# Nanobody variants against a thioredoxin family protein

The target is a thioredoxin family protein from Pseudomonadota.

Target sequence: MPSTRPRLRLFSRAWCHLCHDMLVALEALRDEPGQVAFEIEVLDVDTDPLLEQRYDELVPVLADACGNELCHYFLDAVKVREYLSAFR

Starting nanobody, numbered sequentially along the chain: QVQLVESGGGLVQAGGSLRLSCAASGFTYSKYLMGWYRQAPGKQRELVAAITTWGATYYADFVEGRFTISRGNAKNTVYLQMNSLSVEDTAVYYCATTAPSKDPPLHEYWGQGTQVTVSS

Folding the sequences together gives this model.
Amino acid sequence: MPSTRPRLRLFSRAWCHLCHDMLVALEALRDEPGQVAFEIEVLDVDTDPLLEQRYDELVPVLADACGNELCHYFLDAVKVREYLSAFR
Amino acid sequence: QVQLVESGGGLVQAGGSLRLSCAASGFTYSKYLMGWYRQAPGKQRELVAAITTWGATYYADFVEGRFTISRGNAKNTVYLQMNSLSVEDTAVYYCATTAPSKDPPLHEYWGQGTQVTVSS
């Protein structure tokens, strides 16, 4: 089987302009021609006290499925493309 | 020009350890993500571990904490420390790099591989 499709987690909250901007930018990156297929899981930090404790001042945070942060506040397309290249 | 050369493979008994090395020439290793991949006969190649340019590491689920990827001090060698090896780890191990480029498709460079054989 090919490598498992990577899943990126976007830690977010309601009424967050930066969170919306990051999601839009991430979806645009996913739609680029030839881009590695990946899943986006949006997680609302305010629904889980552990997520709120960890991410409250940091949202939005983009991380991999194992919790390794790729970037926060703004999408870092260079880092995200580099991470995704491992799954080709 | 660009070359990746794996070494450190061999025959080892189950439960044993091996350290694989990947030496690069023709480009600066620290500017590219490096991955270790493996392929057993009749199976598709699979990601084992990767290390990004900023030092983040990623491991496949089957690694289960047994392997560690790292970069050498000289920044032109990448290692895979493999502990607690089992028969299921028997494969040819390849190092590879894929760099984003302005021109699709992305360029990939692969080594020729090193055989790891784990006996019971």

All structures and binding outcomes are computed predictions, untested by experiment.

## Trial 1: Y32R/L33F/T53N

Binder Tyr32 has no stable contact, Leu33 packs against target Glu82 and Ala86, and binder Thr53 hydrogen-bonds to Glu82. Replacing all three is predicted to diminish binding. No reliable bound structure emerges, and the three effects cannot be separated.

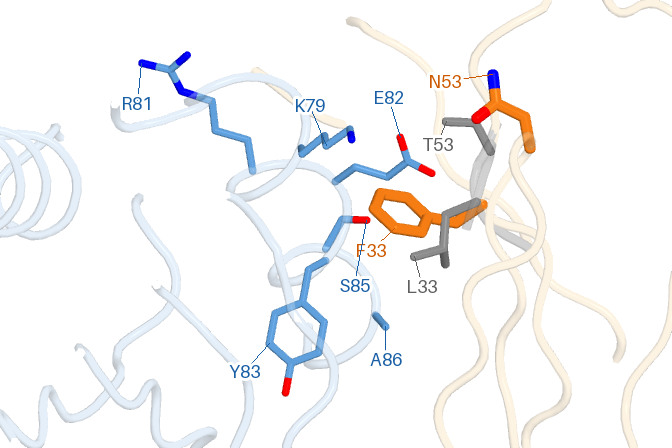
L33F and T53N overlaid on the earlier pose near target Glu82 and Ala86, with old side chains gray, new ones orange and target residues blue. The close-ups each come from a single predicted structure, whose polar contacts are dashed; the description keeps to bonds found in a majority of the models.

## Trial 2: Y58H/P100N/L106N

Binder Tyr58, Pro100 and Leu106 rest against target Tyr83, Arg81 and Arg88, respectively. The changes bring a predicted loss. The variant's placement is uncertain, perhaps because more polar side chains replace this packing poorly.

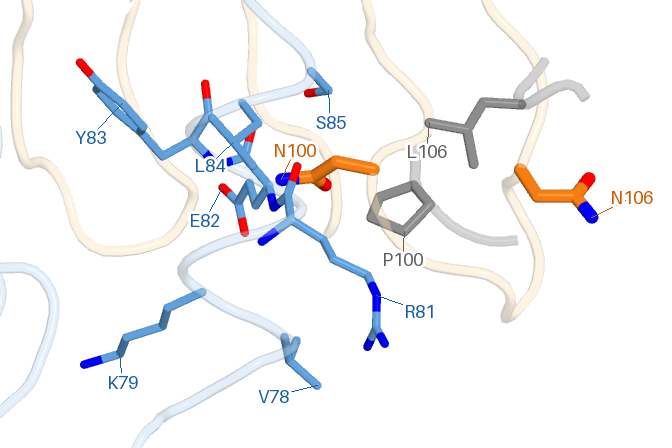
P100N and L106N overlaid near target Arg81 and Ser85.

## Trial 3: W54R

Binder Trp54, in CDR2, lies against Lys79 and Glu82 of a target helix. Arginine is predicted to be damaging. Its contacts are unresolved, but the site probably suits a broad ring better than a flexible, charged chain.

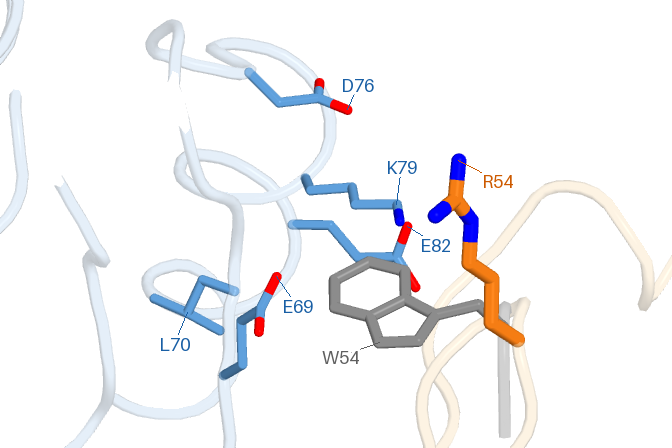
W54R overlaid near target Lys79 and Glu82.

## Trial 4: T53E

Binder Thr53 hydrogen-bonds to target Glu82 through both backbone and side chain. Glutamate is predicted to diminish binding. No dependable complex results; the change plausibly trades a hydrogen-bond donor for repulsion between two acids.

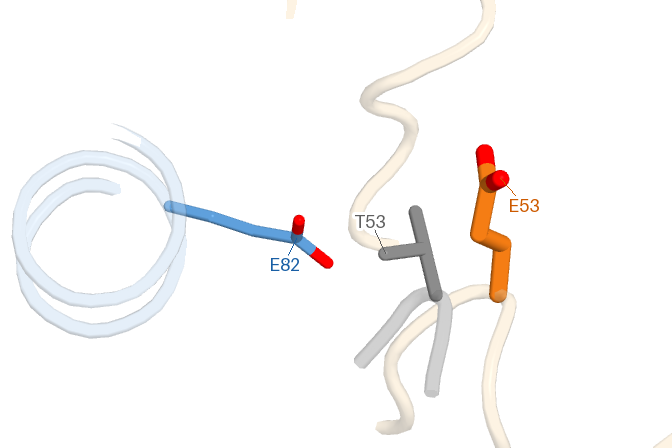
T53E overlaid beside target Glu82.

## Trial 5: T52D/K102Y/E108D

Binder Thr52 and Glu108 graze target Glu82 and Arg88, respectively, while binder Lys102 has no lasting partner. The outcome is a predicted loss. The new contacts are uncertain, though an added acid near Glu82 may contribute.

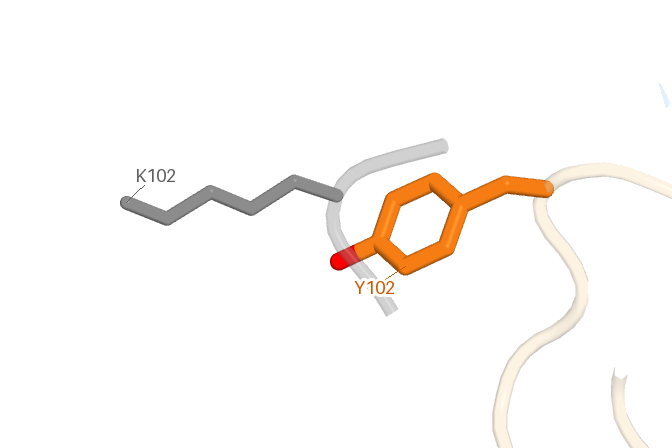
K102Y overlaid on the earlier pose, with no target residue close enough to draw.

## Trial 6: L33H/T57N/L106D

Binder Leu33 touches target Glu82 and Ala86, binder Leu106 meets target Arg88, and the binder's Thr57 backbone hydrogen-bonds to target Asn68. The combination is predicted to be damaging. It cannot be placed reliably, possibly because both leucines give way to polar residues.

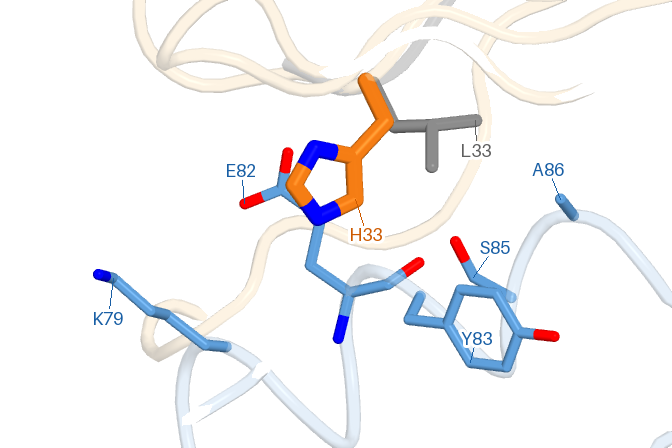
L33H overlaid near target Glu82 and Ala86.

## Trial 7: T53Y

Binder Thr53 packs against target Glu82 as well as hydrogen-bonding to it. Tyrosine gives a predicted loss. The geometry is unresolved, but its hydroxyl probably sits too far from the backbone to substitute for threonine's.

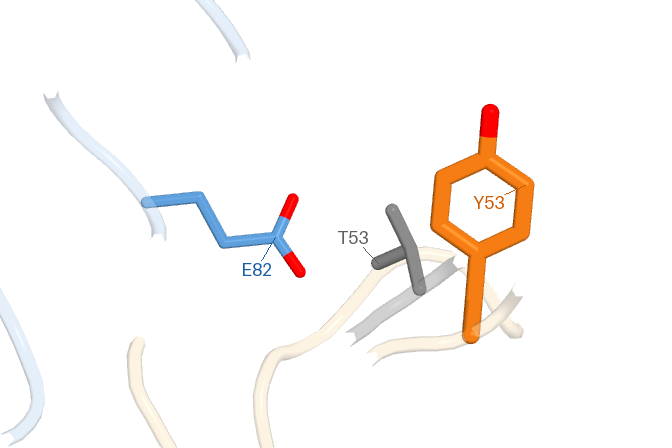
T53Y overlaid beside target Glu82.

## Trial 8: T98A

In CDR3, binder Thr98 sits against target Ser85. Shortening it to alanine is predicted to diminish binding. No clear binding mode remains, suggesting that this position needs enough bulk to reach the helix.

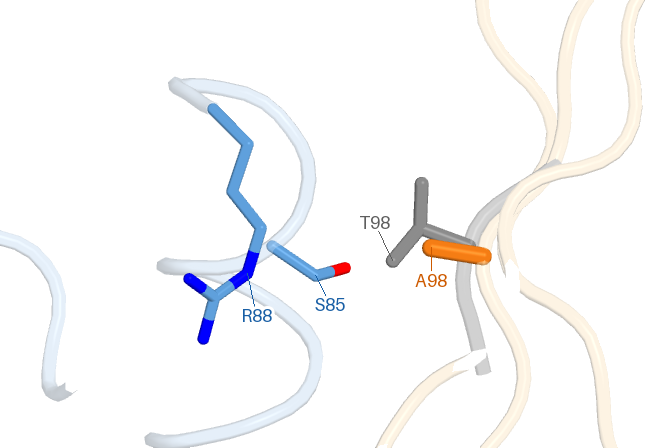
T98A overlaid near target Ser85 and Arg88.

## Trial 9: Y32I/T53S/W54A

Binder Tyr32 lacks a steady partner, whereas Thr53 and Trp54 both engage target Glu82, and the tryptophan also covers target Lys79. A predicted loss follows. The pose is uncertain; serine keeps a hydroxyl, so the missing ring is a plausible but unisolated cause.

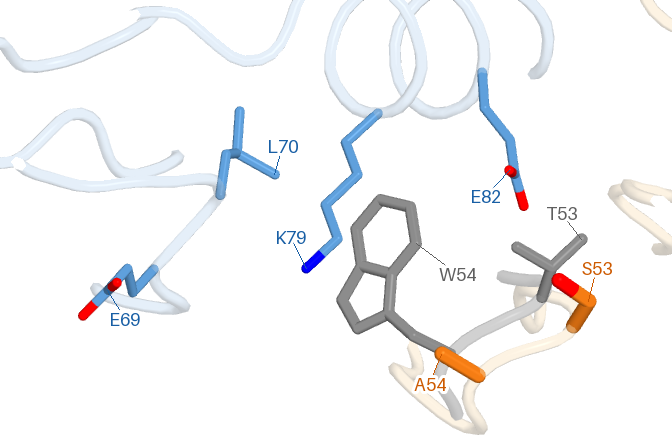
W54A and T53S overlaid near target Lys79 and Glu82.

## Trial 10: L33Q/T57A/T98S

Binder Leu33 and Thr98 line the target helix at Glu82, Ser85 and Ala86, while binder Thr57 bonds to target Asn68. These changes are predicted to be damaging, leaving the start as the running best. Reduced nonpolar packing may be responsible, although no trustworthy structure shows this.

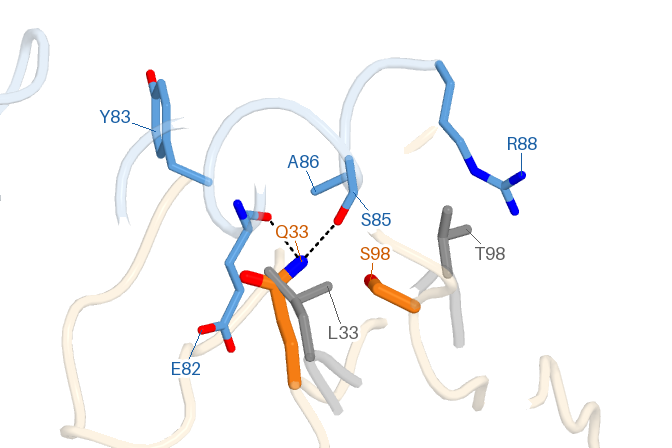
L33Q and T98S with target Glu82, Ser85 and Ala86.

## Trial 11: T57M

Binder Thr57 reaches Asn68, in a target loop, through a backbone hydrogen bond. Methionine is predicted to boost binding greatly, and this variant becomes the running best. The backbone bond persists, while binder Ala56 and Tyr58 gain packing against target Asn68 and Cys66, respectively. The methionine side chain shows no contact of its own, so it may act by reseating CDR2.

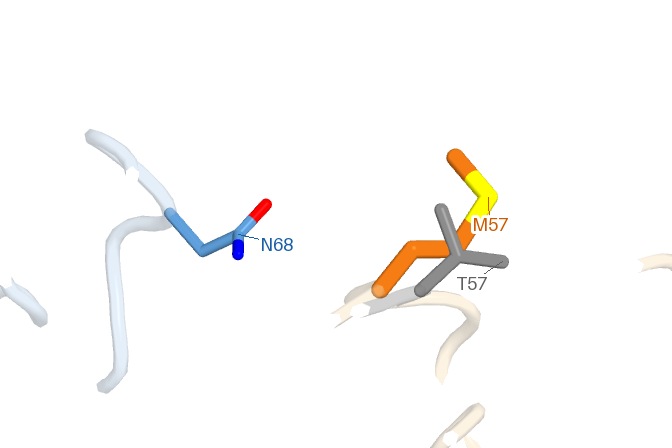
T57M beside target Asn68.

## Trial 12: W54A

Binder Trp54 still covers target Lys79 and Glu82. Alanine causes a large predicted loss. No credible complex is found, probably because a methyl group cannot replace the indole's packing along these long side chains.

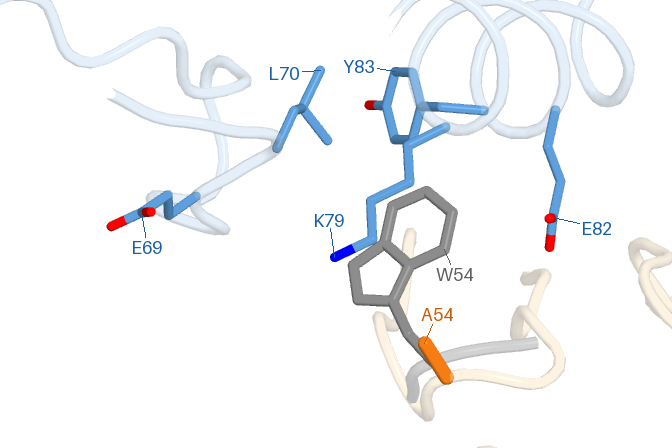
W54A overlaid near target Leu70, Lys79 and Glu82.

## Trial 13: E108A

Binder Glu108 only brushes target Arg88. Alanine is predicted to be tolerated, with binding essentially unchanged, and is not carried forward. It makes no persistent contact, which suggests that the potential charge pair contributes little.

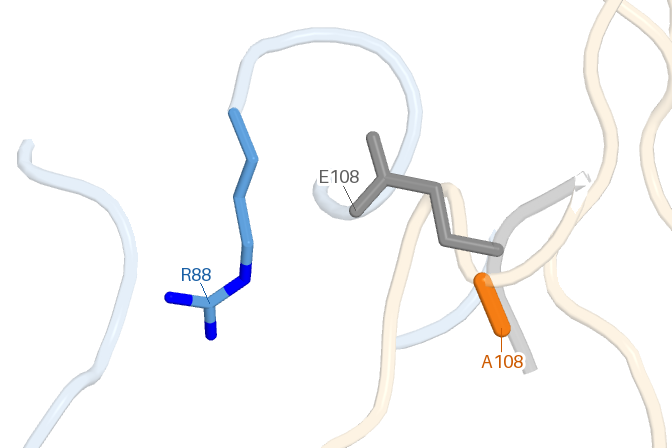
E108A with target Arg88.

## Trial 14: W54E/Y58V

Binder Trp54 contacts target Lys79 and Glu82, and binder Tyr58 now rests on target Cys66 and Phe87. The pair of changes is predicted to diminish binding sharply. Placement becomes unreliable, plausibly because two aromatic surfaces disappear and an acid arrives near Glu82.

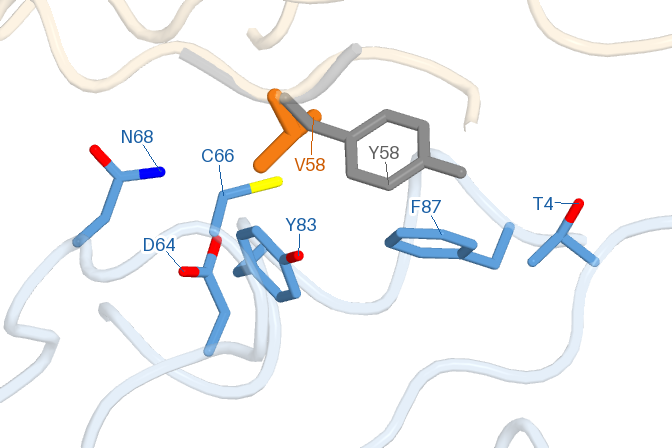
Y58V overlaid near target Cys66, Tyr83 and Phe87.

## Trial 15: A56L/Y58F/T98I

Binder Ala56 touches target Asn68, and binder Tyr58 meets target Cys66 and Phe87. Binder Thr98 packs against and now hydrogen-bonds to target Ser85. The set is predicted to be advantageous and joins T57M in the running best.

Leu56 spans target Asn68, Leu70 and Tyr83, while Phe58 lies against target Tyr83, Ala86 and Phe87. Ile98 retains the Ser85 packing without the hydrogen bonds, and binder Met57 loses its bond to Asn68. Broader hydrophobic contact apparently outweighs these losses, though no single change can be credited.

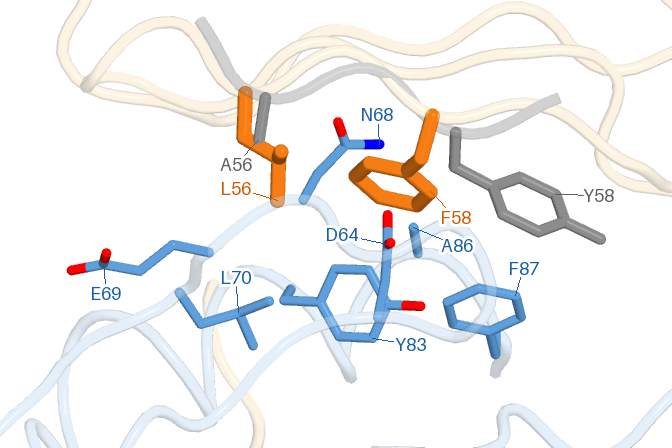
Y58F and A56L with target Asn68, Leu70, Tyr83 and Phe87.

## Trial 16: T53S/W54D/A99V

Binder Thr53 bonds to target Glu82, binder Trp54 covers Glu82 and neighboring Lys79, and binder Ala99 skims target Arg88. The result is a large predicted loss. Contacts cannot be assigned, but exchanging the ring for an acid near Glu82 is a likely contributor.

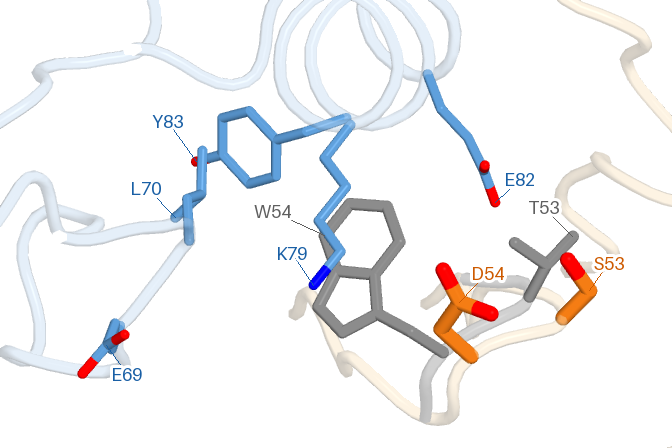
W54D and T53S overlaid near target Lys79 and Glu82.

## Trial 17: F58Y

Binder Phe58 sits against target Tyr83, Ala86 and Phe87. Restoring tyrosine is predicted to be severely damaging. No reliable pose explains why; earlier designs accommodate tyrosine, so any cost of its hydroxyl seems to depend on the surrounding sequence.

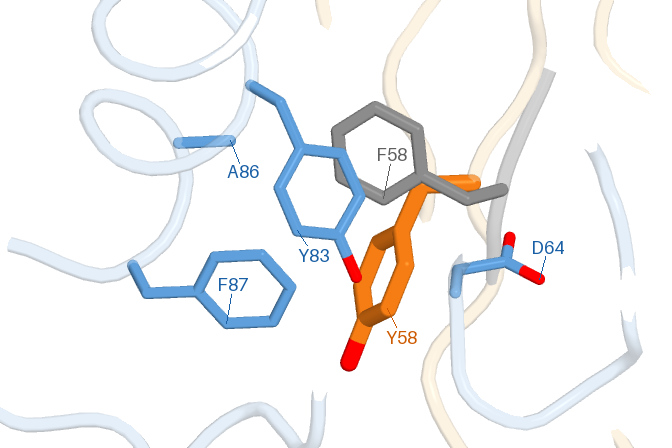
F58Y overlaid near target Asp64, Tyr83 and Phe87.

## Trial 18: K31P/W54E/A99P

Binder Lys31 has no regular contact, Trp54 lies on target Lys79 and Glu82, and binder Ala99 lightly touches target Arg88. The changes are predicted to diminish binding greatly. The complex is unresolved; ring removal may suffice, and the prolines could also distort CDR1 and CDR3.

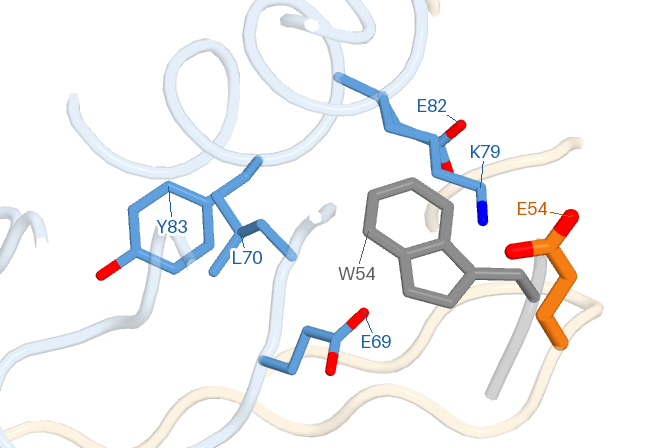
W54E overlaid near target Lys79 and Glu82.

## Trial 19: F58Y/E108D

Binder Phe58 contacts target Tyr83, Ala86 and Phe87, while binder Glu108 now has no stable partner. Together the changes yield a predicted gain, and both are kept.

Tyr58 packs against Phe87, and Asp108 makes no steady contact. Elsewhere, binder Thr52 and Trp54 gain packing with target Tyr83 and Leu70, respectively, and the binder's Ile98 backbone hydrogen-bonds to target Ser85. Since F58Y alone is a large predicted loss, E108D makes the difference in this background. Its own contacts do not explain how, though it may shift CDR3.

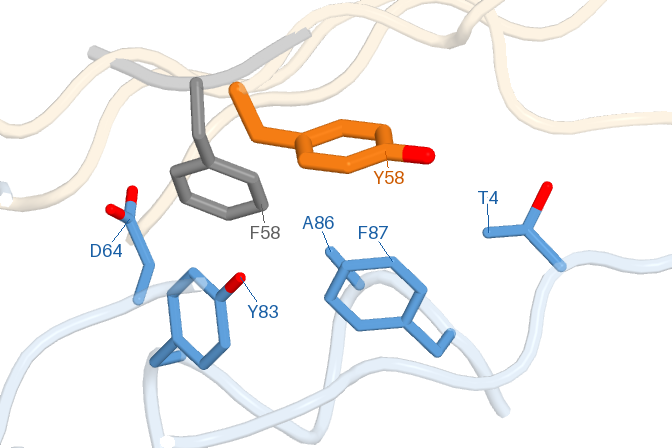
F58Y with target Tyr83, Ala86 and Phe87.

## A56L/T57M/T98I/E108D

The best design overall comes from trial 19 and represents a large predicted gain over the start. It carries these four changes, with position 58 back at tyrosine.

Final sequence: QVQLVESGGGLVQAGGSLRLSCAASGFTYSKYLMGWYRQAPGKQRELVAAITTWGLMYYADFVEGRFTISRGNAKNTVYLQMNSLSVEDTAVYYCATIAPSKDPPLHDYWGQGTQVTVSS

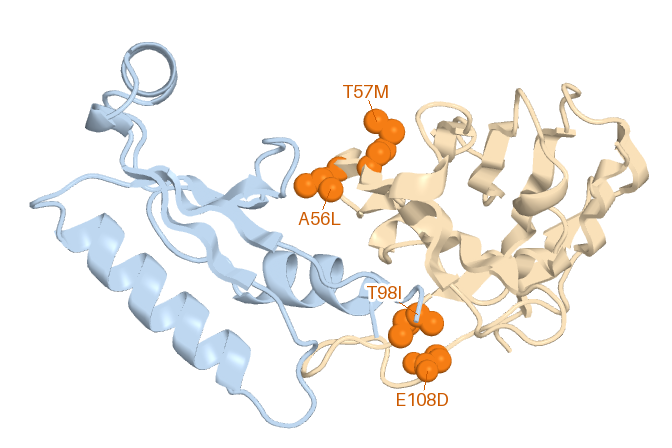
The final complex, with the target pale blue, the binder pale orange and side chains that differ from the start as orange spheres.

The predictions favor a binder that covers the target helix from Val78 to Phe87. The clearest preferences are a small hydrogen-bond donor at binder position 53, facing target Glu82, and tryptophan at 54. Binder Leu33, framework Leu47 and Tyr37 converge on target Ala86. In CDR3 of the final model, Ser101 hydrogen-bonds to target Glu32 and Gln35, and binder Asp103 forms a salt bridge with target Arg81.

Around this core, the predictions favor methionine at 57 and, as a group, leucine at 56, an aromatic ring at 58 and isoleucine at 98. In that setting, tyrosine at 58 is favored with Asp108 but not with Glu108. They disfavor small or charged replacements for Trp54, an acid or bulky ring at 53, and trimming position 98 to alanine.